Biochemist: Which surface does this nanobody cover on its target, an EthD family reductase from a Planctomycetota bacterium?

The target is: MFRLTAVYPAADGAKFDWDYYTTKHFDLVREACGPHGLVAAGAVQCVPGPDGSSPPYVAVANIDFESAEKFAAAFPVAAPILMGDIPNFTTIQPIITVGPVHS

The starting nanobody is: QVQLVETGGGLVQAGGSLRLSCAASGNIDDFEWVGWFRQAPGKQRELVAAIGKSGKLNYADSVKGRFTISRDNTKGSVYLQMNSLKPEDTAVYYCAALAKLSEYEYQIYWGRGTQVTVSS

Modelled complex:
């Protein structure tokens, strides 16, 4: 399994539209990546720690593909569409990482 | 740090043409893709056209046959030729690029945008 992770760092005054993100943005993810071996797509809404401290991230998203080859086929088509949609739900610049999943 | 600067916006009558240019501070060949996006007032930002490292092209359906994305590696620029413009094409147009920072990390960069206004 091969994973793309998008991490949205917390920042003062940053905006994050959870309604758009969990509906329209993830619909785009499924539409663009579904033909290319998409296994799962989802995000964690980060919450304050047990001590009430602010989380370092607002959100962490994971998009899983069957294989590195499936990801490589999806990425050129999907990336402009999905990354271009980011301003529609947040002012945050995500950190985007990819790699094989070990378990 | 990558900087993207858009030029070529302006006012044009319907049926007219404009050519947008995006200048990048890095090597344009090193980006995974470079593209044009647009946002009209009160609307969502949307992909217009993108060109990938391998030359793969993506166009929004609404602009196919009218708009052409291209790049000039000798000048380090990406262009959007916009023909047969319609009032519905009125928007701020943004250049964006995806850089590969390492084997495992990517970063998207955005320009500040250029206004295109198509009068009927």
């Amino acid at each position: 399994m091969f994973r793309l992770t998008a991490v949205y760092p917390a920042a003062d005054g940053a905006k994050f539209d959870w309604d758009y993100y969990t509906t329209k943005h993830f619909d785009l993810v499924r539409e663009a990546c579904g033909p290319h071996g998409l296994v799962a797509a989802g995000a964690v809404q980060c919450v304050p720690g047990p001590d009430g401290s602010s989380p370092p991230y607002v959100a962490v998203a994971n998009i899983d593909f069957e294989s590195a080859e499936k990801f490589a086929a999806a990425f050129p088509v999907a990336a402009p569409i999905l990354m271009g949609d980011i301003p529609n739900f947040t002012t945050i610049q995500p950190i985007i990482t990819v790699g094989p999943v070990h378990s | 740090q990558v900087q993207l600067v858009e030029t070529g916006g302006g006012l044009v009558q319907a049926g007219g043409s404009l050519r947008l240019s995006c200048a990048a501070s890095g090597n344009i060949d090193d980006f995974e893709w470079v593209g044009w996006f647009r946002q009209a007032p009160g609307k969502q930002r949307e992909l217009v056209a993108a060109i990938g490292k391998s030359g793969k092209l993506n166009y929004a359906d609404s602009v196919k046959g009218r708009f052409t994305i291209s790049r000039d590696n000798t000048k380090g620029s990406v262009y959007l030729q916009m023909n047969s413009l319609k009032p519905e094409d009125t928007a701020v147009y943004y250049c964006a690029a995806l850089a590969k920072l390492s084997e495992y990390e990517y970063q998207i960069y955005w320009g500040r945008g250029t206004q295109v206004t198509v009068s009927s």

Structural biologist: It covers a largely nonpolar helical stretch, target F75 to N88, and a neighboring strand, I95 to V98. Every structure and binding effect here is computed, not measured. Numbering is sequential along each chain, with no antibody scheme.

Biochemist: Call the best design so far the template. Nanobody W33, in CDR1, rests on target A79, P80 and M83. Is W33F an improvement?

Structural biologist: Yes, a predicted improvement, and it becomes the template. Phenylalanine keeps the same partners, so the smaller ring may simply fit this helical patch more easily.

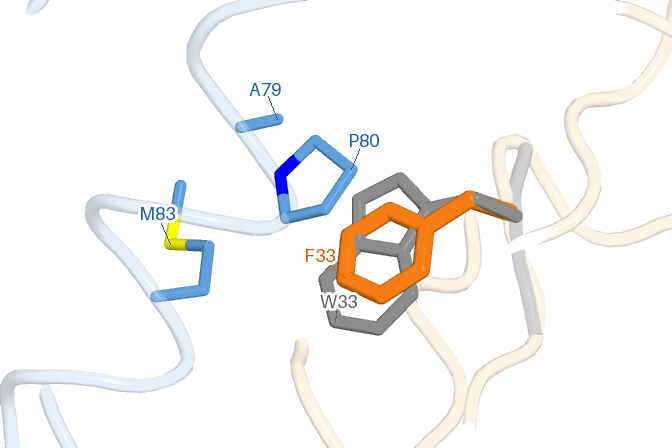
W33F beside target A79, P80 and M83, with the old side chain gray, the new one orange and target residues blue. Dashes in these pictures mark polar contacts in a single prediction; the description keeps to bonds found in a majority of the models.

Biochemist: Is K56Q+L98N+Y104D+Y106W worse than the template? In CDR2, K56 grazes target P76 and V77. In CDR3, L98 touches target F75, Y104 pairs backbones with V98, and Y106 lies against F75, I96 and V98.

Structural biologist: Yes, it is predicted to be far worse. Q56 meets target P76, N98 shifts to M83, and D104 adds a backbone hydrogen bond to T97. W106 still pairs with target I96 but loses its packing there. That loss, or polar groups on a greasy surface, could be responsible.

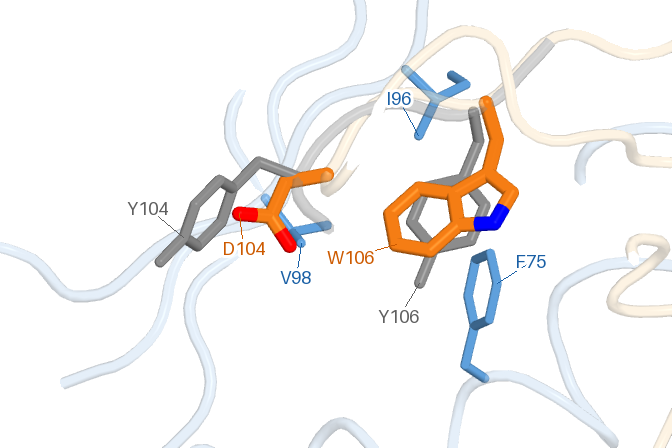
Y106W and Y104D with target F75, I96 and V98.

Biochemist: What is expected of D30G+E105T+I108P? D30 has no steady contact, E105 skims the target strand, and I108 in CDR3 touches target M83 while its backbone hydrogen-bonds to Q93.

Structural biologist: Likely comparable binding, so the template stays. G30 remains free, T105 meets target T97, and P108 contacts M83 and P94 without the hydrogen bond. Gains and losses may cancel.

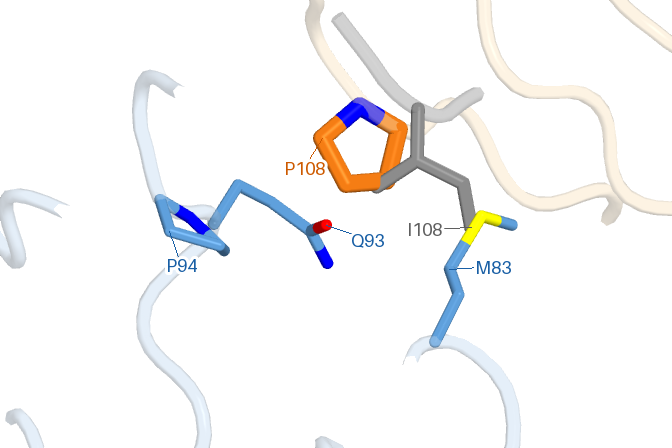
I108P with target M83, Q93 and P94.

Biochemist: Is binding lower or higher after Y106R+Q107E+Y109R? Y106 spans target F75, I96 and V98, while its CDR3 neighbors Q107 and Y109 brush the loop around target Q93.

Structural biologist: Lower, by prediction. R106 holds target I96 but loses F75 and V98, and the other two lose touch. A charged chain probably replaces the ring poorly, though this mutant doesn't isolate that.

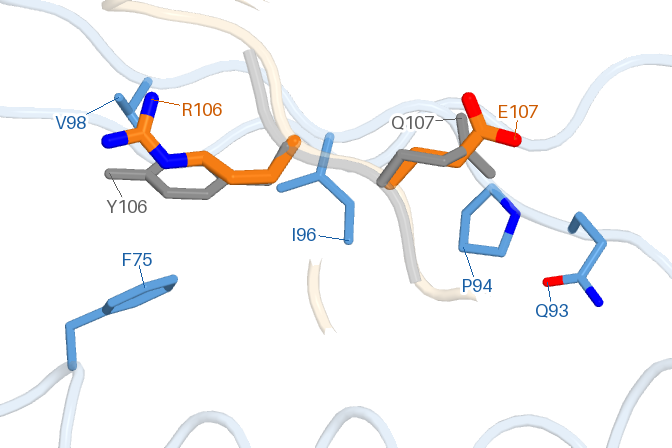
Y106R and Q107E with target F75, Q93, P94, I96 and V98.

Biochemist: Does K56R+N58Q+I108P improve on the template? K56 and N58, in CDR2, skim target P76 and V77, with N58 also near P80. I108 contacts target M83 and Q93.

Structural biologist: Yes, modelled binding improves, and all three are carried forward. P108 nestles against target M83, P94 and I96, while R56 and Q58 make only light contact. The proline also appeared in a neutral mutant, so its companions may matter, but the contacts don't show how.

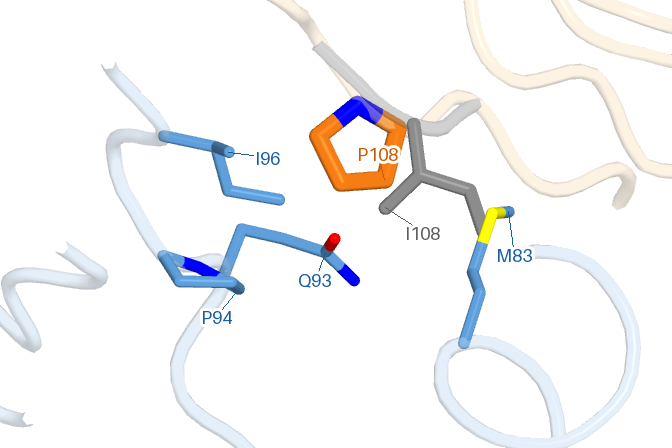
I108P with target M83, Q93, P94 and I96.

Biochemist: Is K100E+Y104G+E105V+Q107R, all in CDR3, worse? K100 has no steady partner, Y104 leans on target V98 and pairs with its backbone, E105 skims the strand, and Q107 grazes P94.

Structural biologist: No, it is predicted to be better, and becomes the template. V105 settles on target T97 and R107 on I95. G104 keeps the backbone bond without a side chain, and E100 stays free. Closer packing along the strand may explain the gain, and valine suits strands, but no single mutation can take credit.

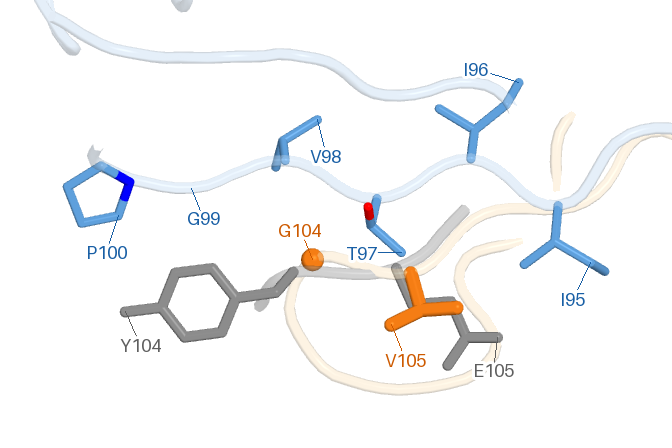
Y104G and E105V with target I95 through P100.

Biochemist: What is the expectation for E32Y+F33Y+Y106I? E32 in CDR1 touches target F75, F33 covers A79, P80 and M83, and Y106 bridges F75 and the strand.

Structural biologist: Likely much impaired. Both new tyrosines keep their predecessors' partners, but I106 loses target F75 and V98, and nanobody G104 loses its backbone bond. Isoleucine may be too short to bridge helix and strand.

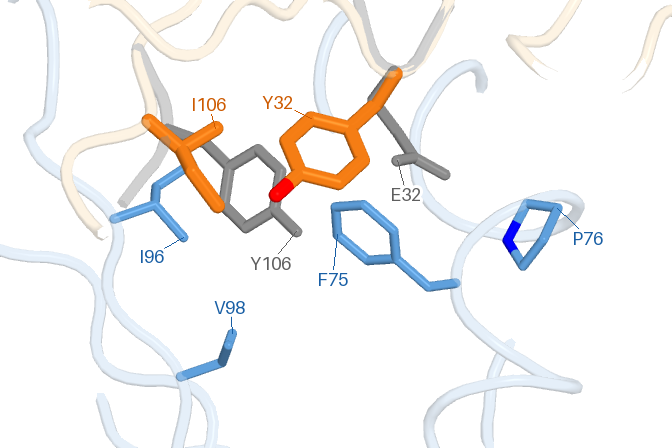
Y106I and E32Y with target F75, P76, I96 and V98.

Biochemist: Does binding fall or rise with R56P+G104N+R107F+P108Y? R56 now rests on target V77, G104 pairs with V98, R107 touches I95, and P108 meets M83 and P94.

Structural biologist: Predicted binding falls steeply. P56 loses contact, and nanobody E32 leaves target F75. Yet N104, F107 and Y108 all add contacts, with Y108 reaching target I86. The contacts don't readily explain so large a drop.

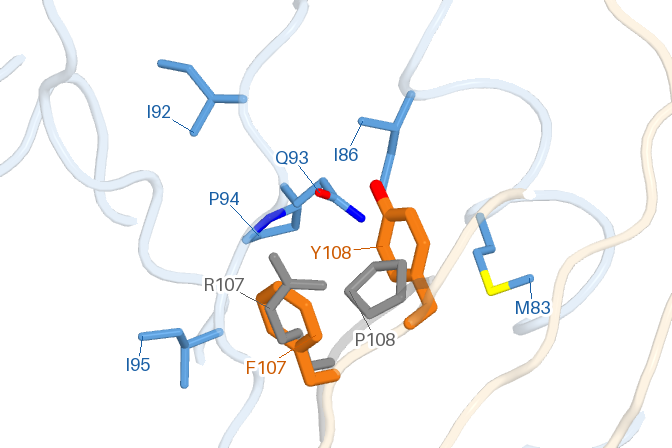
P108Y and R107F with target M83, I86 and I92 through I95.

Biochemist: Is R56G+G104A+Y106L an improvement? R56 touches target V77, G104 pairs with V98, and Y106 covers F75, I96 and V98.

Structural biologist: No, it's a large computed step backward. G56 and A104 make no lasting contact, and L106 keeps target F75 and I96 but misses V98. That end of the strand seems to lose its hold on CDR3.

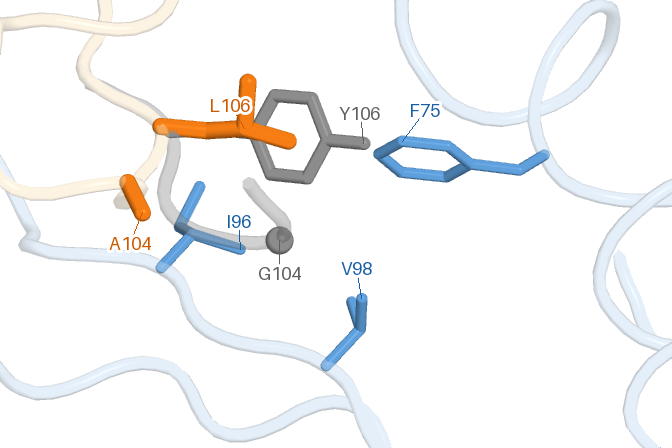
Y106L and G104A with target F75, I96 and V98.

Biochemist: Is A50P+R56M+Y106F+P108D worse? A50 in CDR2 sits against target P80, R56 against V77, Y106 against F75 and the strand, and P108 against M83 and P94.

Structural biologist: Yes, far worse in the prediction, although P50 and F106 keep the old contacts. M56 leaves target V77, nanobody Q58 loses a hydrogen bond to that residue's backbone, and D108 loses target P94. A carboxylate beside methionine may be costly, as may proline within a nanobody strand.

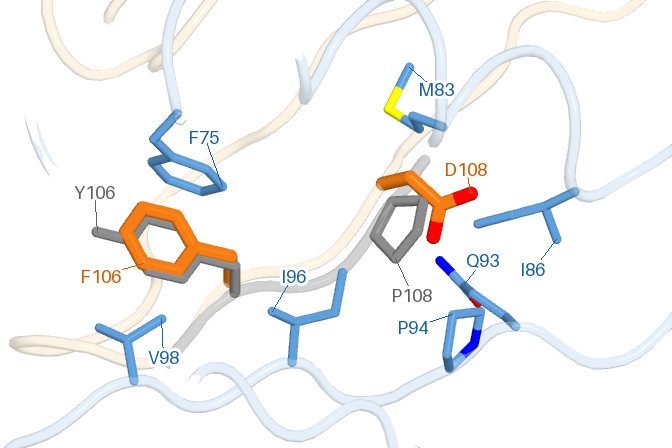
Y106F and P108D with target F75, M83, Q93, P94, I96 and V98.

Biochemist: What should A97L+G104N+Y106F+P108Y do? A97, early in CDR3, grazes target M83. G104 and Y106 pair with the target strand, and P108 touches M83 and P94.

Structural biologist: Binding is expected to suffer greatly. L97 loses contact, N104 and F106 keep the pairing, and Y108 reaches target I86 and hydrogen-bonds to the I92 backbone. Framework F37 comes off target M83. Added bulk or the missing hydroxyl could matter, but both Y106F mutants also replace P108, so the causes stay tangled.

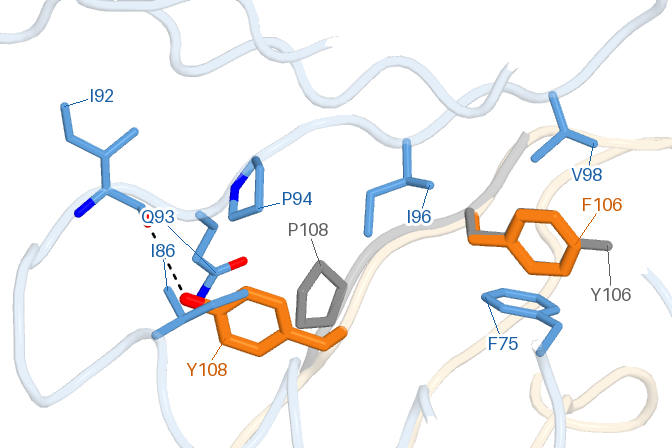
Y106F and P108Y with target F75, I86, I92, P94, I96 and V98.

Biochemist: Is binding lower or higher after Y106R alone, replacing the ring that lies on target F75, I96 and V98?

Structural biologist: Much lower, as modelled. R106 keeps target F75 and the backbone bond to I96, but no longer packs against I96 or V98. This isolates the position and suggests that backbone pairing isn't enough: the nonpolar patch seems to need a broad, uncharged side chain.

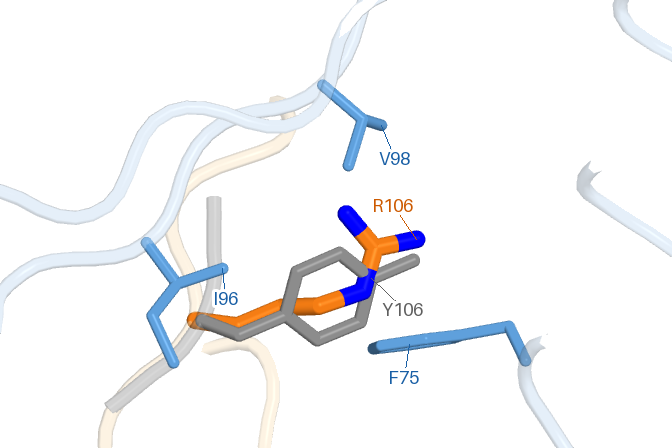
Y106R with target F75, I96 and V98.

Biochemist: R107 lies along target I95. Is R107P an improvement?

Structural biologist: No, a major predicted setback. P107 meets target Q93 and P94 instead, nanobody V105 picks up F75, M83 and I96, and G104 loses its bond to V98. Proline's restricted backbone probably disturbs how CDR3 lines up with the strand.

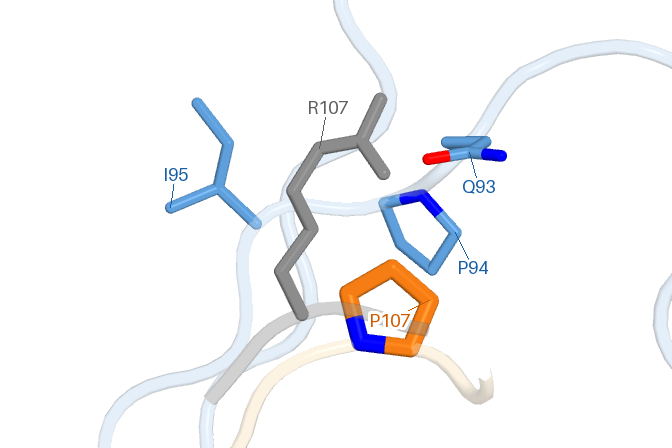
R107P with target Q93, P94 and I95.

Biochemist: Nanobody A96, at the base of CDR3, only brushes target M83. Is A96E worse?

Structural biologist: No, it is computed to be about equivalent, and isn't kept. E96 hydrogen-bonds to the backbone of target G84, but nanobody F37 and P108 lose M83, and L47 loses P80. New polar contacts apparently just offset lost packing.

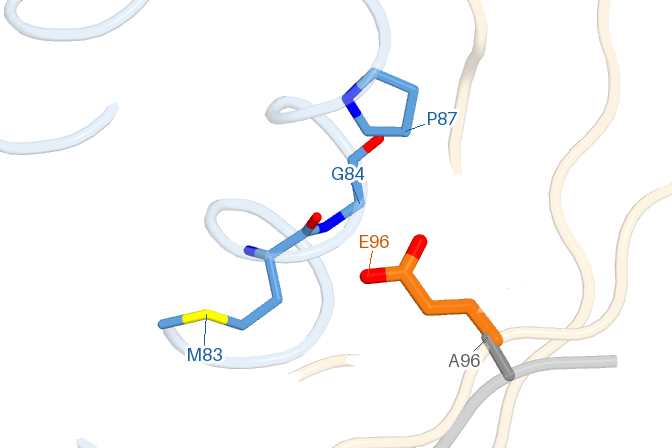
A96E with target M83, G84 and P87.

Biochemist: What is the forecast for F33E+R56H+G104A+R107K? F33 covers target A79, P80 and M83, R56 touches V77, G104 pairs with V98, and R107 meets I95.

Structural biologist: Likely impaired. E33 retains only target P80, H56 loses contact, and K107 moves to Q93, while A104 keeps the pairing. Putting a charge on the nonpolar helix in place of a ring is one plausible cause.

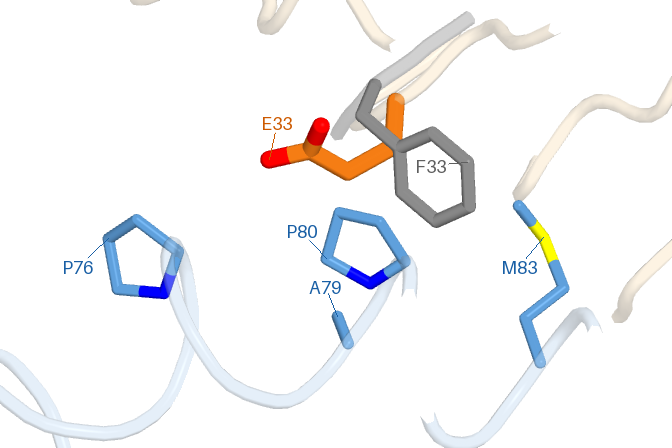
F33E with target P76, A79, P80 and M83.

Biochemist: Is binding lower or higher with D30A+A99V+S102A+V105T? Of these CDR1 and CDR3 residues, only V105 has a steady partner, target T97.

Structural biologist: Neither; it is predicted to be essentially the same, and the template stays. Threonine, branched like valine, keeps that contact, and the others remain off the interface.

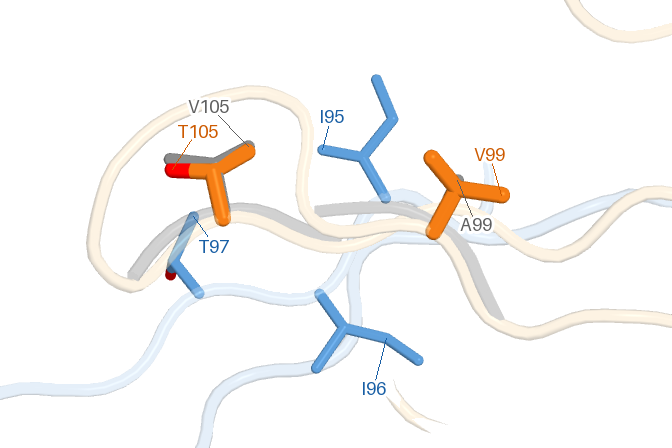
V105T and A99V with target I95, I96 and T97.

Biochemist: Does D30S+K53R+V105T improve things? D30 in CDR1 and K53 in CDR2 have no lasting contact, and V105 touches target T97.

Structural biologist: No, it's on par by prediction, and isn't adopted. T105 still meets target T97, while S30 and R53 engage nothing, which probably explains the indifference.

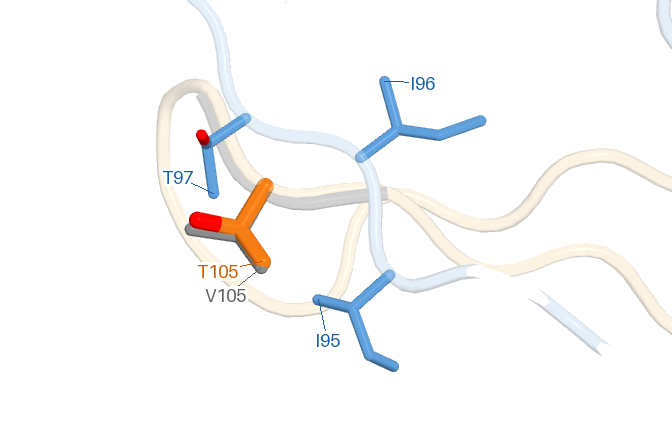
V105T with target I95, I96 and T97.

Biochemist: A50 puts its methyl group against target P80. Is A50W worse?

Structural biologist: Yes, modelled binding is worse. W50 still touches target P80, but nanobody F37 loses M83 and Q58 loses its bond to V77. The large ring probably crowds a snug site.

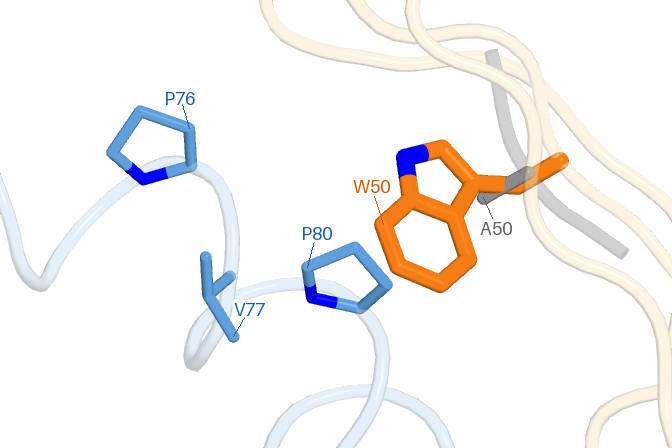
A50W with target P76, V77 and P80.

Biochemist: Which design comes out best overall?

Structural biologist: The one carrying W33F+K56R+N58Q+K100E+Y104G+E105V+Q107R+I108P. It is predicted to bind far better than the start, with a confidently modelled interface.

Its sequence is: QVQLVETGGGLVQAGGSLRLSCAASGNIDDFEFVGWFRQAPGKQRELVAAIGKSGRLQYADSVKGRFTISRDNTKGSVYLQMNSLKPEDTAVYYCAALAELSEGVYRPYWGRGTQVTVSS

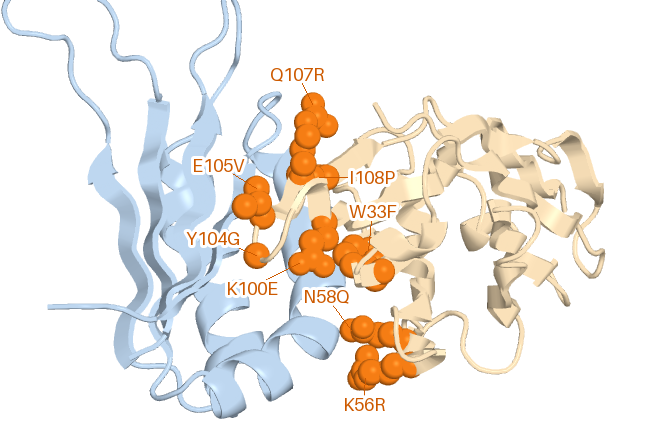
The final complex, with the target pale blue, the nanobody pale orange and side chains that differ from the start as orange spheres.

Biochemist: So what does this target want from a binder?

Structural biologist: The predictions favor well-fitted nonpolar cover for the helical stretch. That means phenylalanine at nanobody position 33 over target A79, P80 and M83, and a small residue at 50 against P80. Nanobody F37, L47, L98 and W110 complete that cover, while R56 and Q58 hold target V77.

Along the strand, they favor a CDR3 that pairs backbones with target I96 and V98. Nanobody Y106 appears central, bridging target F75, I96 and V98. Every mutant replacing it fares worse, though only arginine is tried alone. Around it, the favored set is glycine at 104, valine or threonine at 105, arginine at 107 and proline at 108, all introduced in combinations.

The predictions disfavor arginine at 106, proline at 107 and tryptophan at 50 and, less certainly, acidic residues at 33 or 108 and a large ring at 108. They give little reason to alter positions off the interface, or to add a hydrogen bond at the cost of packing around target P80 and M83.